Substitutions in a minibinder against the YcgL domain-containing protein CS022_00620

The target was the YcgL domain-containing protein CS022_00620 from Gammaproteobacteria.

Target sequence: MFCAIYKSSKKDGMYLYVKNKDDFSDVPEVLLSNFGKPQFAMMLNLAKREKLAVVDIEKVRQSLDEEGFFLQMPPLPDQTLAHIRAQNTKL

Starting binder sequence: SDEKEFKKLAKKQKKKLKKFKKLLKKLIKKKVSKNIINQLKNIIKSFSKELKEIEKIAKQNKKLIKELIKILKKHIKSMKEYFAFMLMMLQ

In silico complex, binder last:
Amino acid sequence: MFCAIYKSSKKDGMYLYVKNKDDFSDVPEVLLSNFGKPQFAMMLNLAKREKLAVVDIEKVRQSLDEEGFFLQMPPLPDQTLAHIRAQNTKL
Amino acid sequence: SDEKEFKKLAKKQKKKLKKFKKLLKKLIKKKVSKNIINQLKNIIKSFSKELKEIEKIAKQNKKLIKELIKILKKHIKSMKEYFAFMLMMLQ
Repeated sequence: MFCAIYKSSKKDGMYLYVKNKDDFSDVPEVLLSNFGKPQFAMMLNLAKREKLAVVDIEKVRQSLDEEGFFLQMPPLPDQTLAHIRAQNTKL
Repeated sequence: SDEKEFKKLAKKQKKKLKKFKKLLKKLIKKKVSKNIINQLKNIIKSFSKELKEIEKIAKQNKKLIKELIKILKKHIKSMKEYFAFMLMMLQ
């Protein structure tokens, strides 16, 4: 099973997955408006056991099957505290 | 003083976390996408955990308060972006 992945033109780190390249018919109109003009990034083979760094492949597959799309939201700003934790443990 | 500014920002972030939870409840009632709801649940959990750690570090090491203020400001700005998304999806 393949899906098409698009990068958001309006929001860095936001990606949209659809079943077929250039077919956004299952994506809510309000979501597409917030996403901006989709910028094609890649095709992904969901049948392979490839791991994506920030997404669970099974959750992507389930969302495509049940909803017709998957929206990857921007990553959390977790990295900013890593530097502070290092400074705080340094006595 | 930096300590006064930190307390003000921490209180502001606590209020935003309460608003996030209220908006998330509305999205759940509207039956907005399962994948979006699950990601938003994880986001609020992460912000709540990070705020608790920021407050703990501020008590343990007052030398770090200026850097913690910078991090809190980034968290508040990021929270506003998630709010804008949630409000748009509630239209």

All structures and effects on binding were computed predictions, not measurements.

The binder with isoleucine 57 changed to leucine was predicted to roughly match the starting design. In the binder's second helix, Ile57 lay against target Ile84 and Asn88, whereas leucine kept only Asn88. Binder Leu64 exchanged target Gln87 for Ile84, which may have compensated. The substitution was not kept.

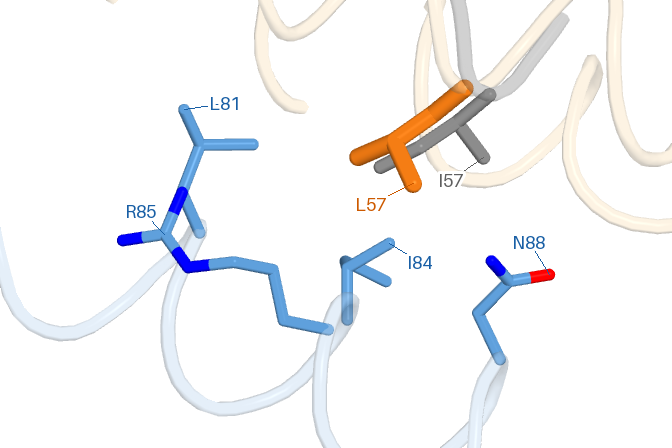
Isoleucine 57 to leucine, with the old side chain gray, the new one orange, and target Leu81, Ile84, Arg85 and Asn88 blue. Throughout, dashed lines are the polar contacts of just the one model drawn; the text counts only contacts that most of the models share.

Carrying asparagine 35 to arginine, the binder was severely impaired in predicted binding relative to the starting design. Asn35, in the second helix, had rested against target Phe70 and formed backbone-mediated hydrogen bonds with target Glu67 and Leu71. The variant could not be placed reliably on the target, perhaps because arginine is too long to preserve this close polar fit.

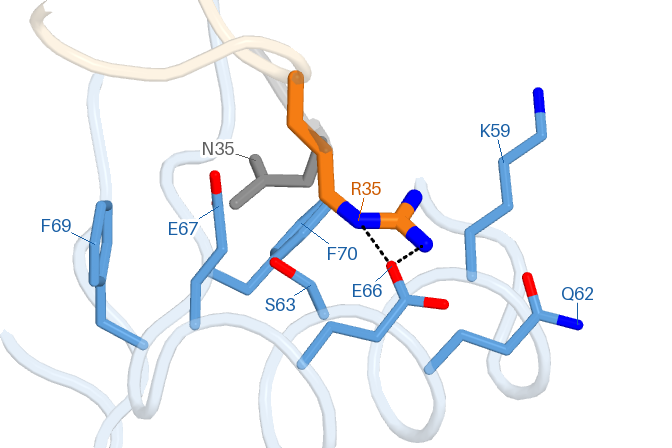
Asparagine 35 to arginine, near target Glu66, Glu67, Phe69 and Phe70.

The complex formed by the binder bearing asparagine 61 to leucine was predicted to be far looser than the starting complex. Asn61, in a binder loop, only grazed target Asn88, so the contacts did not explain why no dependable binding mode emerged. Asparagine tolerates backbone turns that leucine disfavors, and the loop may have needed one.

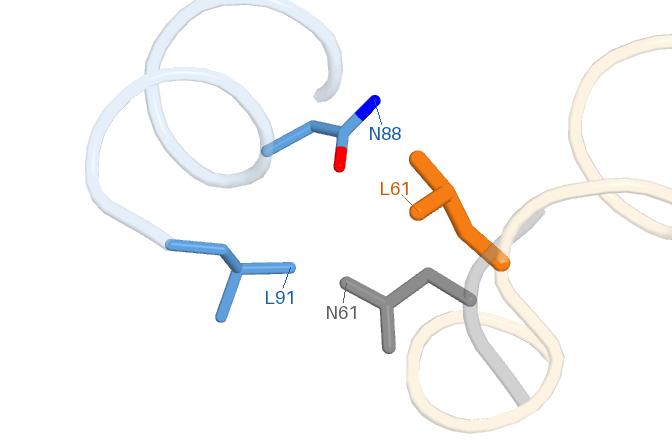
Asparagine 61 to leucine, near target Asn88 and Leu91.

The prediction for glutamate 50 to lysine placed it about level with the starting design, which was retained. This second-helix position kept its contact with target Leu81 but exchanged a salt bridge to target Arg85 for one to Asp78. Lysine also sat near the like-charged Arg85, and binder Ser46 lost target Leu76, so gains and losses plausibly cancelled.

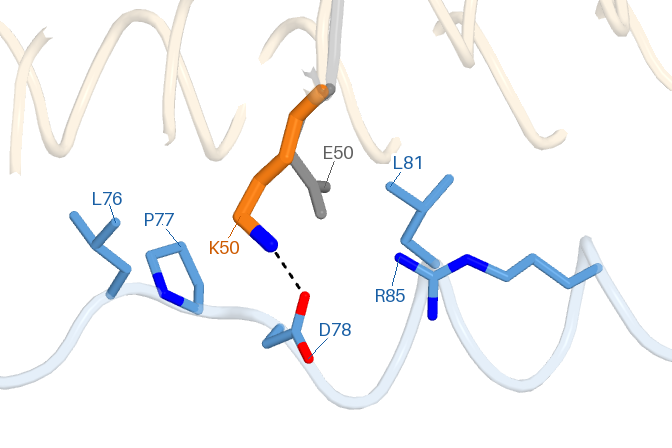
Glutamate 50 to lysine, with target Asp78, Leu81 and Arg85.

After methionine 88 was changed to arginine, the binder was expected to hold the target about as tightly as the starting design did. Met88, in the third helix, had touched target Val30 and Asn34. Arginine kept Asn34 but approached the positive target Lys10. New contacts from binder Ile36 to target Leu31 and from binder Phe85 to Asn34 may have offset this. Methionine was retained.

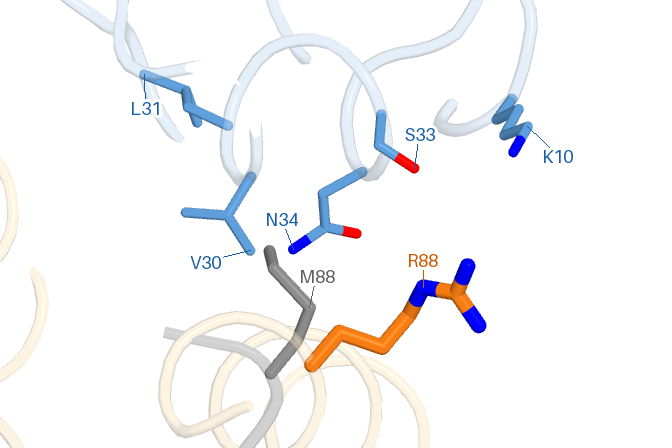
Methionine 88 to arginine, with target Lys10, Val30 and Asn34.

A variant combined isoleucine 36 to methionine, phenylalanine 47 to isoleucine, leucine 68 to lysine and isoleucine 71 to glycine; predicted binding was greatly diminished from the start. In the second helix, Ile36 had met target Leu71, and Phe47 target Pro77. In the third, Leu68 had brushed target Ile84, while Ile71 covered target Thr80, Leu81 and Ile84. No reliable complex was obtained. Lost hydrophobic surface and a glycine within a helix were plausible causes, but could not be separated.

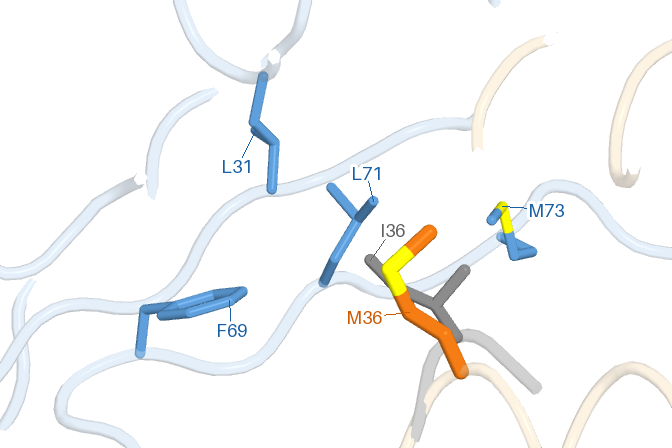
Isoleucine 36 to methionine, with target Leu31, Phe69, Leu71 and Met73.

The binder with glutamine 39 to asparagine and leucine 64 to phenylalanine was predicted to underperform the starting design. Gln39, in the second helix, had hydrogen-bonded to the target backbone at Leu71 and Met73, and the shorter asparagine kept only the first bond. Phe64, in the third helix, added target Ile84 to Gln87 and Asn88, but binder Glu53, Ile57 and Tyr82 lost packing against target Arg85, Asn88 and Met73, respectively. These losses may have outweighed the gain.

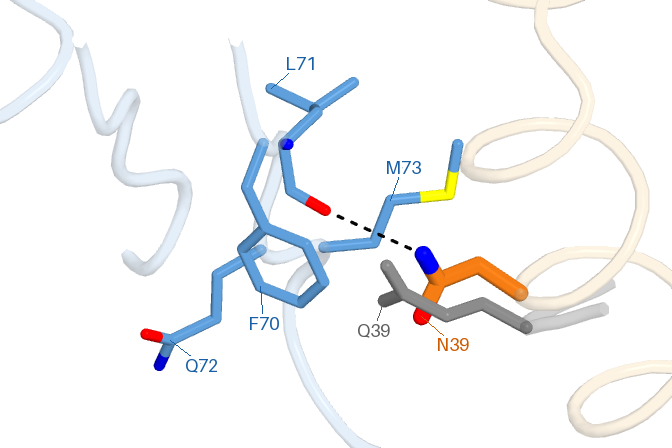
Glutamine 39 to asparagine, beside target Phe70, Leu71, Gln72 and Met73.

Carrying serine 33 to phenylalanine and tyrosine 82 to glutamate, the binder was predicted to bind far more weakly than the starting design. Ser33, in a loop, had hydrogen-bonded to target Glu67. Tyr82, in the third helix, had leaned on target Met73 and bonded to the backbone of Pro74. The variant's placement was uncertain, possibly because a carboxylate suited this nonpolar patch poorly, although either substitution could have contributed.

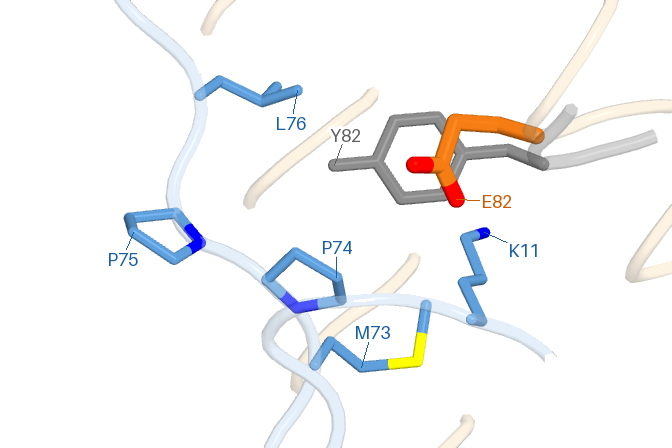
Tyrosine 82 to glutamate, with target Lys11, Met73, Pro74, Pro75 and Leu76.

With isoleucine 71 to valine and methionine 86 to phenylalanine, the modelled complex was tighter than the starting one, and this variant became the best design so far. Both positions lay in the third helix. Val71 kept target Thr80 but relinquished Leu81 and Ile84, while Phe86 reached target Met73 from a position that had lacked a stable contact. Binder Leu68 now met Ile84 and binder Tyr82 bonded to the backbone of target Pro75, although binder Asn35 and Gln39 lost hydrogen bonds. Fuller burial of Met73 may have helped, but neither substitution was tested alone.

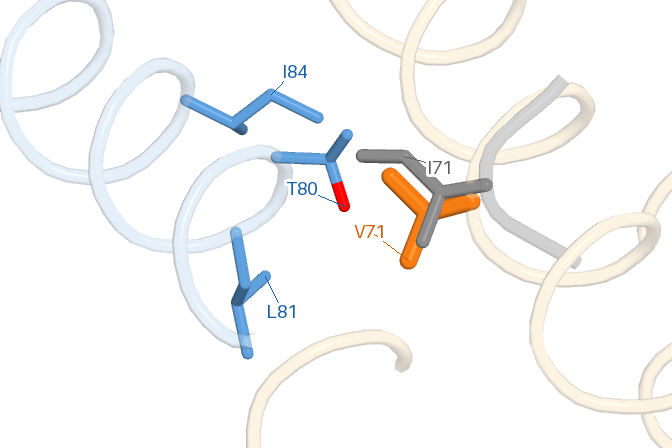
Isoleucine 71 to valine, facing target Thr80, Leu81 and Ile84.

The prediction for asparagine 35 to phenylalanine with phenylalanine 85 to leucine fell far below the best design so far. No trustworthy arrangement on the target was found. Phenylalanine could not reproduce the side-chain hydrogen bond from Asn35 to the backbone of target Leu71, and leucine probably filled less of the space that Phe85, in the third helix, occupied among target Met14, Asn34, Leu71 and Met73.

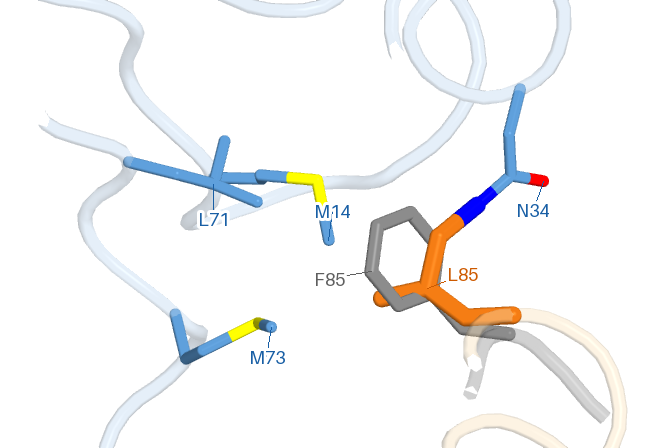
Phenylalanine 85 to leucine, among target Met14, Asn34, Leu71 and Met73.

After methionine 88 was changed to serine, the binder was predicted to hold on about as tightly as the best design so far. Serine replaced packing against target Asn34 with a hydrogen bond, binder Met89 took up the packing, and binder Asn35 regained its backbone bond to target Glu67. Position 88 again appeared tolerant, and this variant was not adopted.

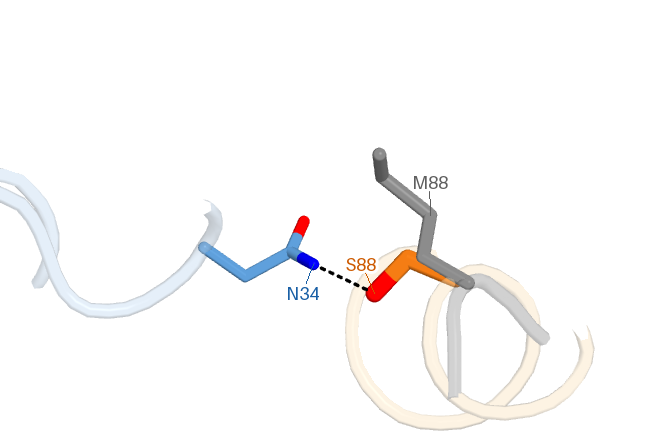
Methionine 88 to serine, beside target Asn34.

The binder with both glutamate 50 to lysine and methionine 88 to serine was predicted to outbind the best design so far, and both were kept. In the parent design, Glu50 no longer bridged to target Arg85 and lay near the negative target Asp78. Lysine turned that repulsion into a salt bridge, despite its own proximity to Arg85, while Ser88 again bonded to target Asn34. Binder Val71 recovered target Leu81, and binder Lys74 and His75 gained hydrogen bonds to target Thr80 and the Pro77 backbone. Since serine alone had been neutral, lysine appeared to make the difference, with a benefit that depended on the surrounding sequence.

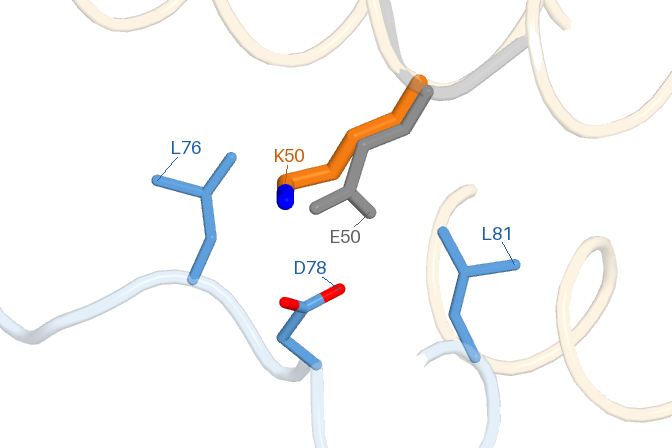
Glutamate 50 to lysine, with target Leu76, Asp78 and Leu81.

Carrying lysine 74 to glutamate, the binder improved in computed binding over the best design so far and replaced it. Both side chains hydrogen-bonded from the third helix to target Thr80, so the contacts did not account for the gain. Reduced positive charge on this lysine-rich binder was one possible reason.

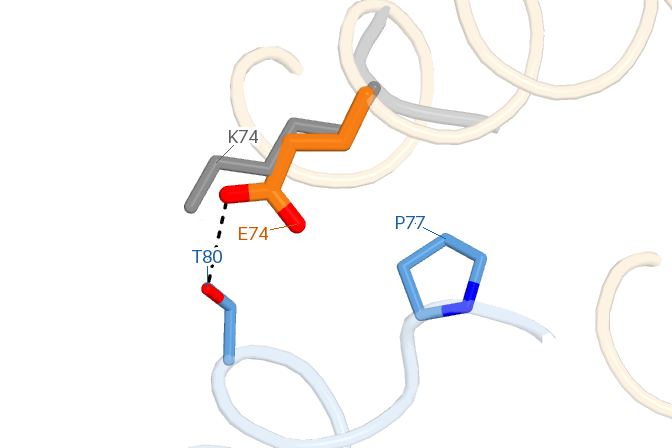
Lysine 74 to glutamate, near target Pro77 and Thr80.

The complex with the binder bearing leucine 27 to methionine, lysine 63 to glutamine, leucine 64 to phenylalanine and glutamate 67 to glutamine was predicted to be tighter than with the best design so far, and all four were carried forward. Position 27, in the first helix, still made no lasting target contact. In the third helix, Gln63 skimmed target Leu91 and Gln67 preserved packing against target Ile84. Whereas Leu64 had touched only target Asn88, Phe64 also covered Ile84, Gln87 and Leu91. The ring was a plausible contributor, but it was never tested alone and had earlier been part of a poorer variant containing Asn39.

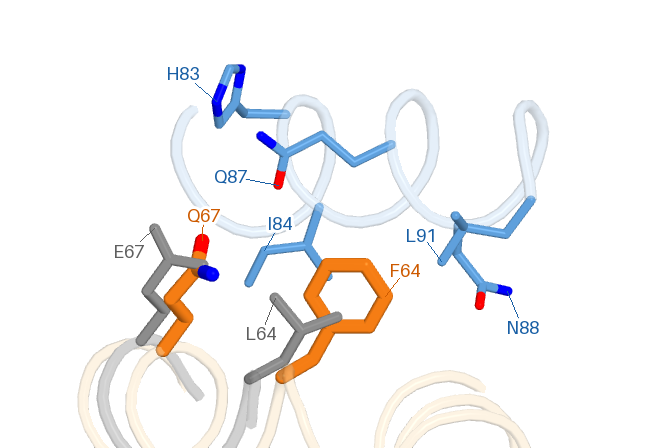
Leucine 64 to phenylalanine and glutamate 67 to glutamine, with target Ile84, Gln87, Asn88 and Leu91.

The prediction for lysine 50 to isoleucine with glutamate 74 to valine placed it below the best design so far. Ile50 forfeited the salt bridge to target Asp78 and scarcely reached target Leu76 and Leu81. Val74 traded the hydrogen bond to target Thr80 for contact with Pro77, and binder Tyr82 lost a bond to the Leu76 backbone. Nonpolar side chains apparently did not make up for these polar interactions.

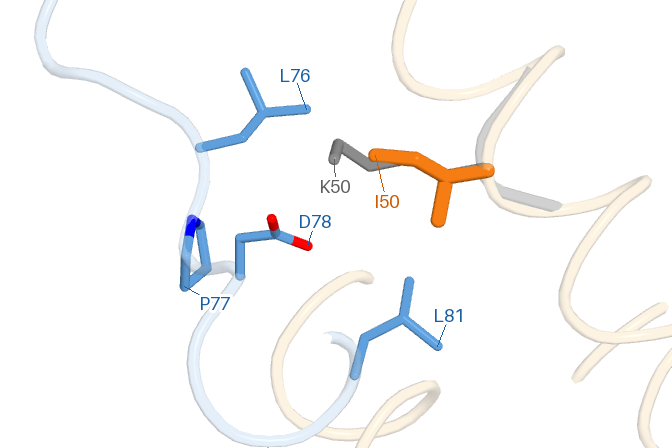
Lysine 50 to isoleucine, with target Leu76, Pro77, Asp78 and Leu81.

After serine 33 to phenylalanine and methionine 89 to phenylalanine, the binder was expected to hold the target more loosely than the best design so far did. Phe33 lay against target Pro28, Glu67 and Phe69 but lacked serine's hydrogen bond to Glu67. Phe89, in the third helix, kept target Val30 and Leu31 but lost Asn34. Binder Ile36 gained target Leu71, yet binder Phe85 lost Leu31 and Tyr82 its bond to the target Leu76 backbone, suggesting that the added bulk disturbed neighboring contacts.

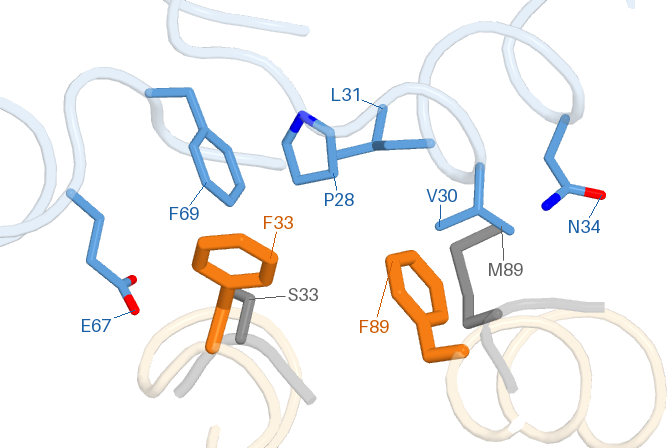
Methionine 89 to phenylalanine and serine 33 to phenylalanine, with target Pro28, Val30, Leu31, Asn34, Glu67 and Phe69.

The best design overall carried Met27, Lys50, Gln63, Phe64, Gln67, Val71, Glu74, Phe86 and Ser88. Its interface was modelled with confidence, and its predicted binding was far better than at the start.

Final binder sequence: SDEKEFKKLAKKQKKKLKKFKKLLKKMIKKKVSKNIINQLKNIIKSFSKKLKEIEKIAKQNKQFIKQLIKVLKEHIKSMKEYFAFFLSMLQ

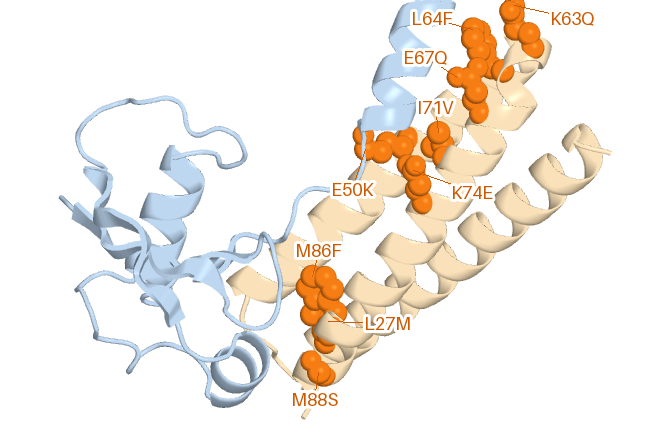
The final complex, with the target pale blue, the binder pale orange and side chains that differ from the start as orange spheres.

Taken together, the predictions favored aromatic cover of the target's nonpolar patches, with binder Tyr82, Phe85 and Phe86 around target Met73, and binder Phe64 along target Ile84 to Leu91. They also favored polar groups of suitable reach: binder Asn35 and Gln39 at the backbone of target Leu71, Ser33 at target Glu67, and Tyr82 at the target backbone from Pro74 to Leu76. Glutamate was preferred to lysine at binder position 74, opposite target Thr80, and lysine at position 50, opposite target Asp78, helped once Val71, Phe86 and Ser88 were present. Position 88 accepted varied side chains. The predictions most directly disfavored arginine at binder position 35 and leucine at loop position 61. On the weaker evidence of combined substitutions, they also disfavored removing the rings at 82 and 85, shortening Gln39, adding bulk at 33 and 89, making 50 and 74 nonpolar, and putting lysine or glycine at the hydrophobic positions 68 and 71.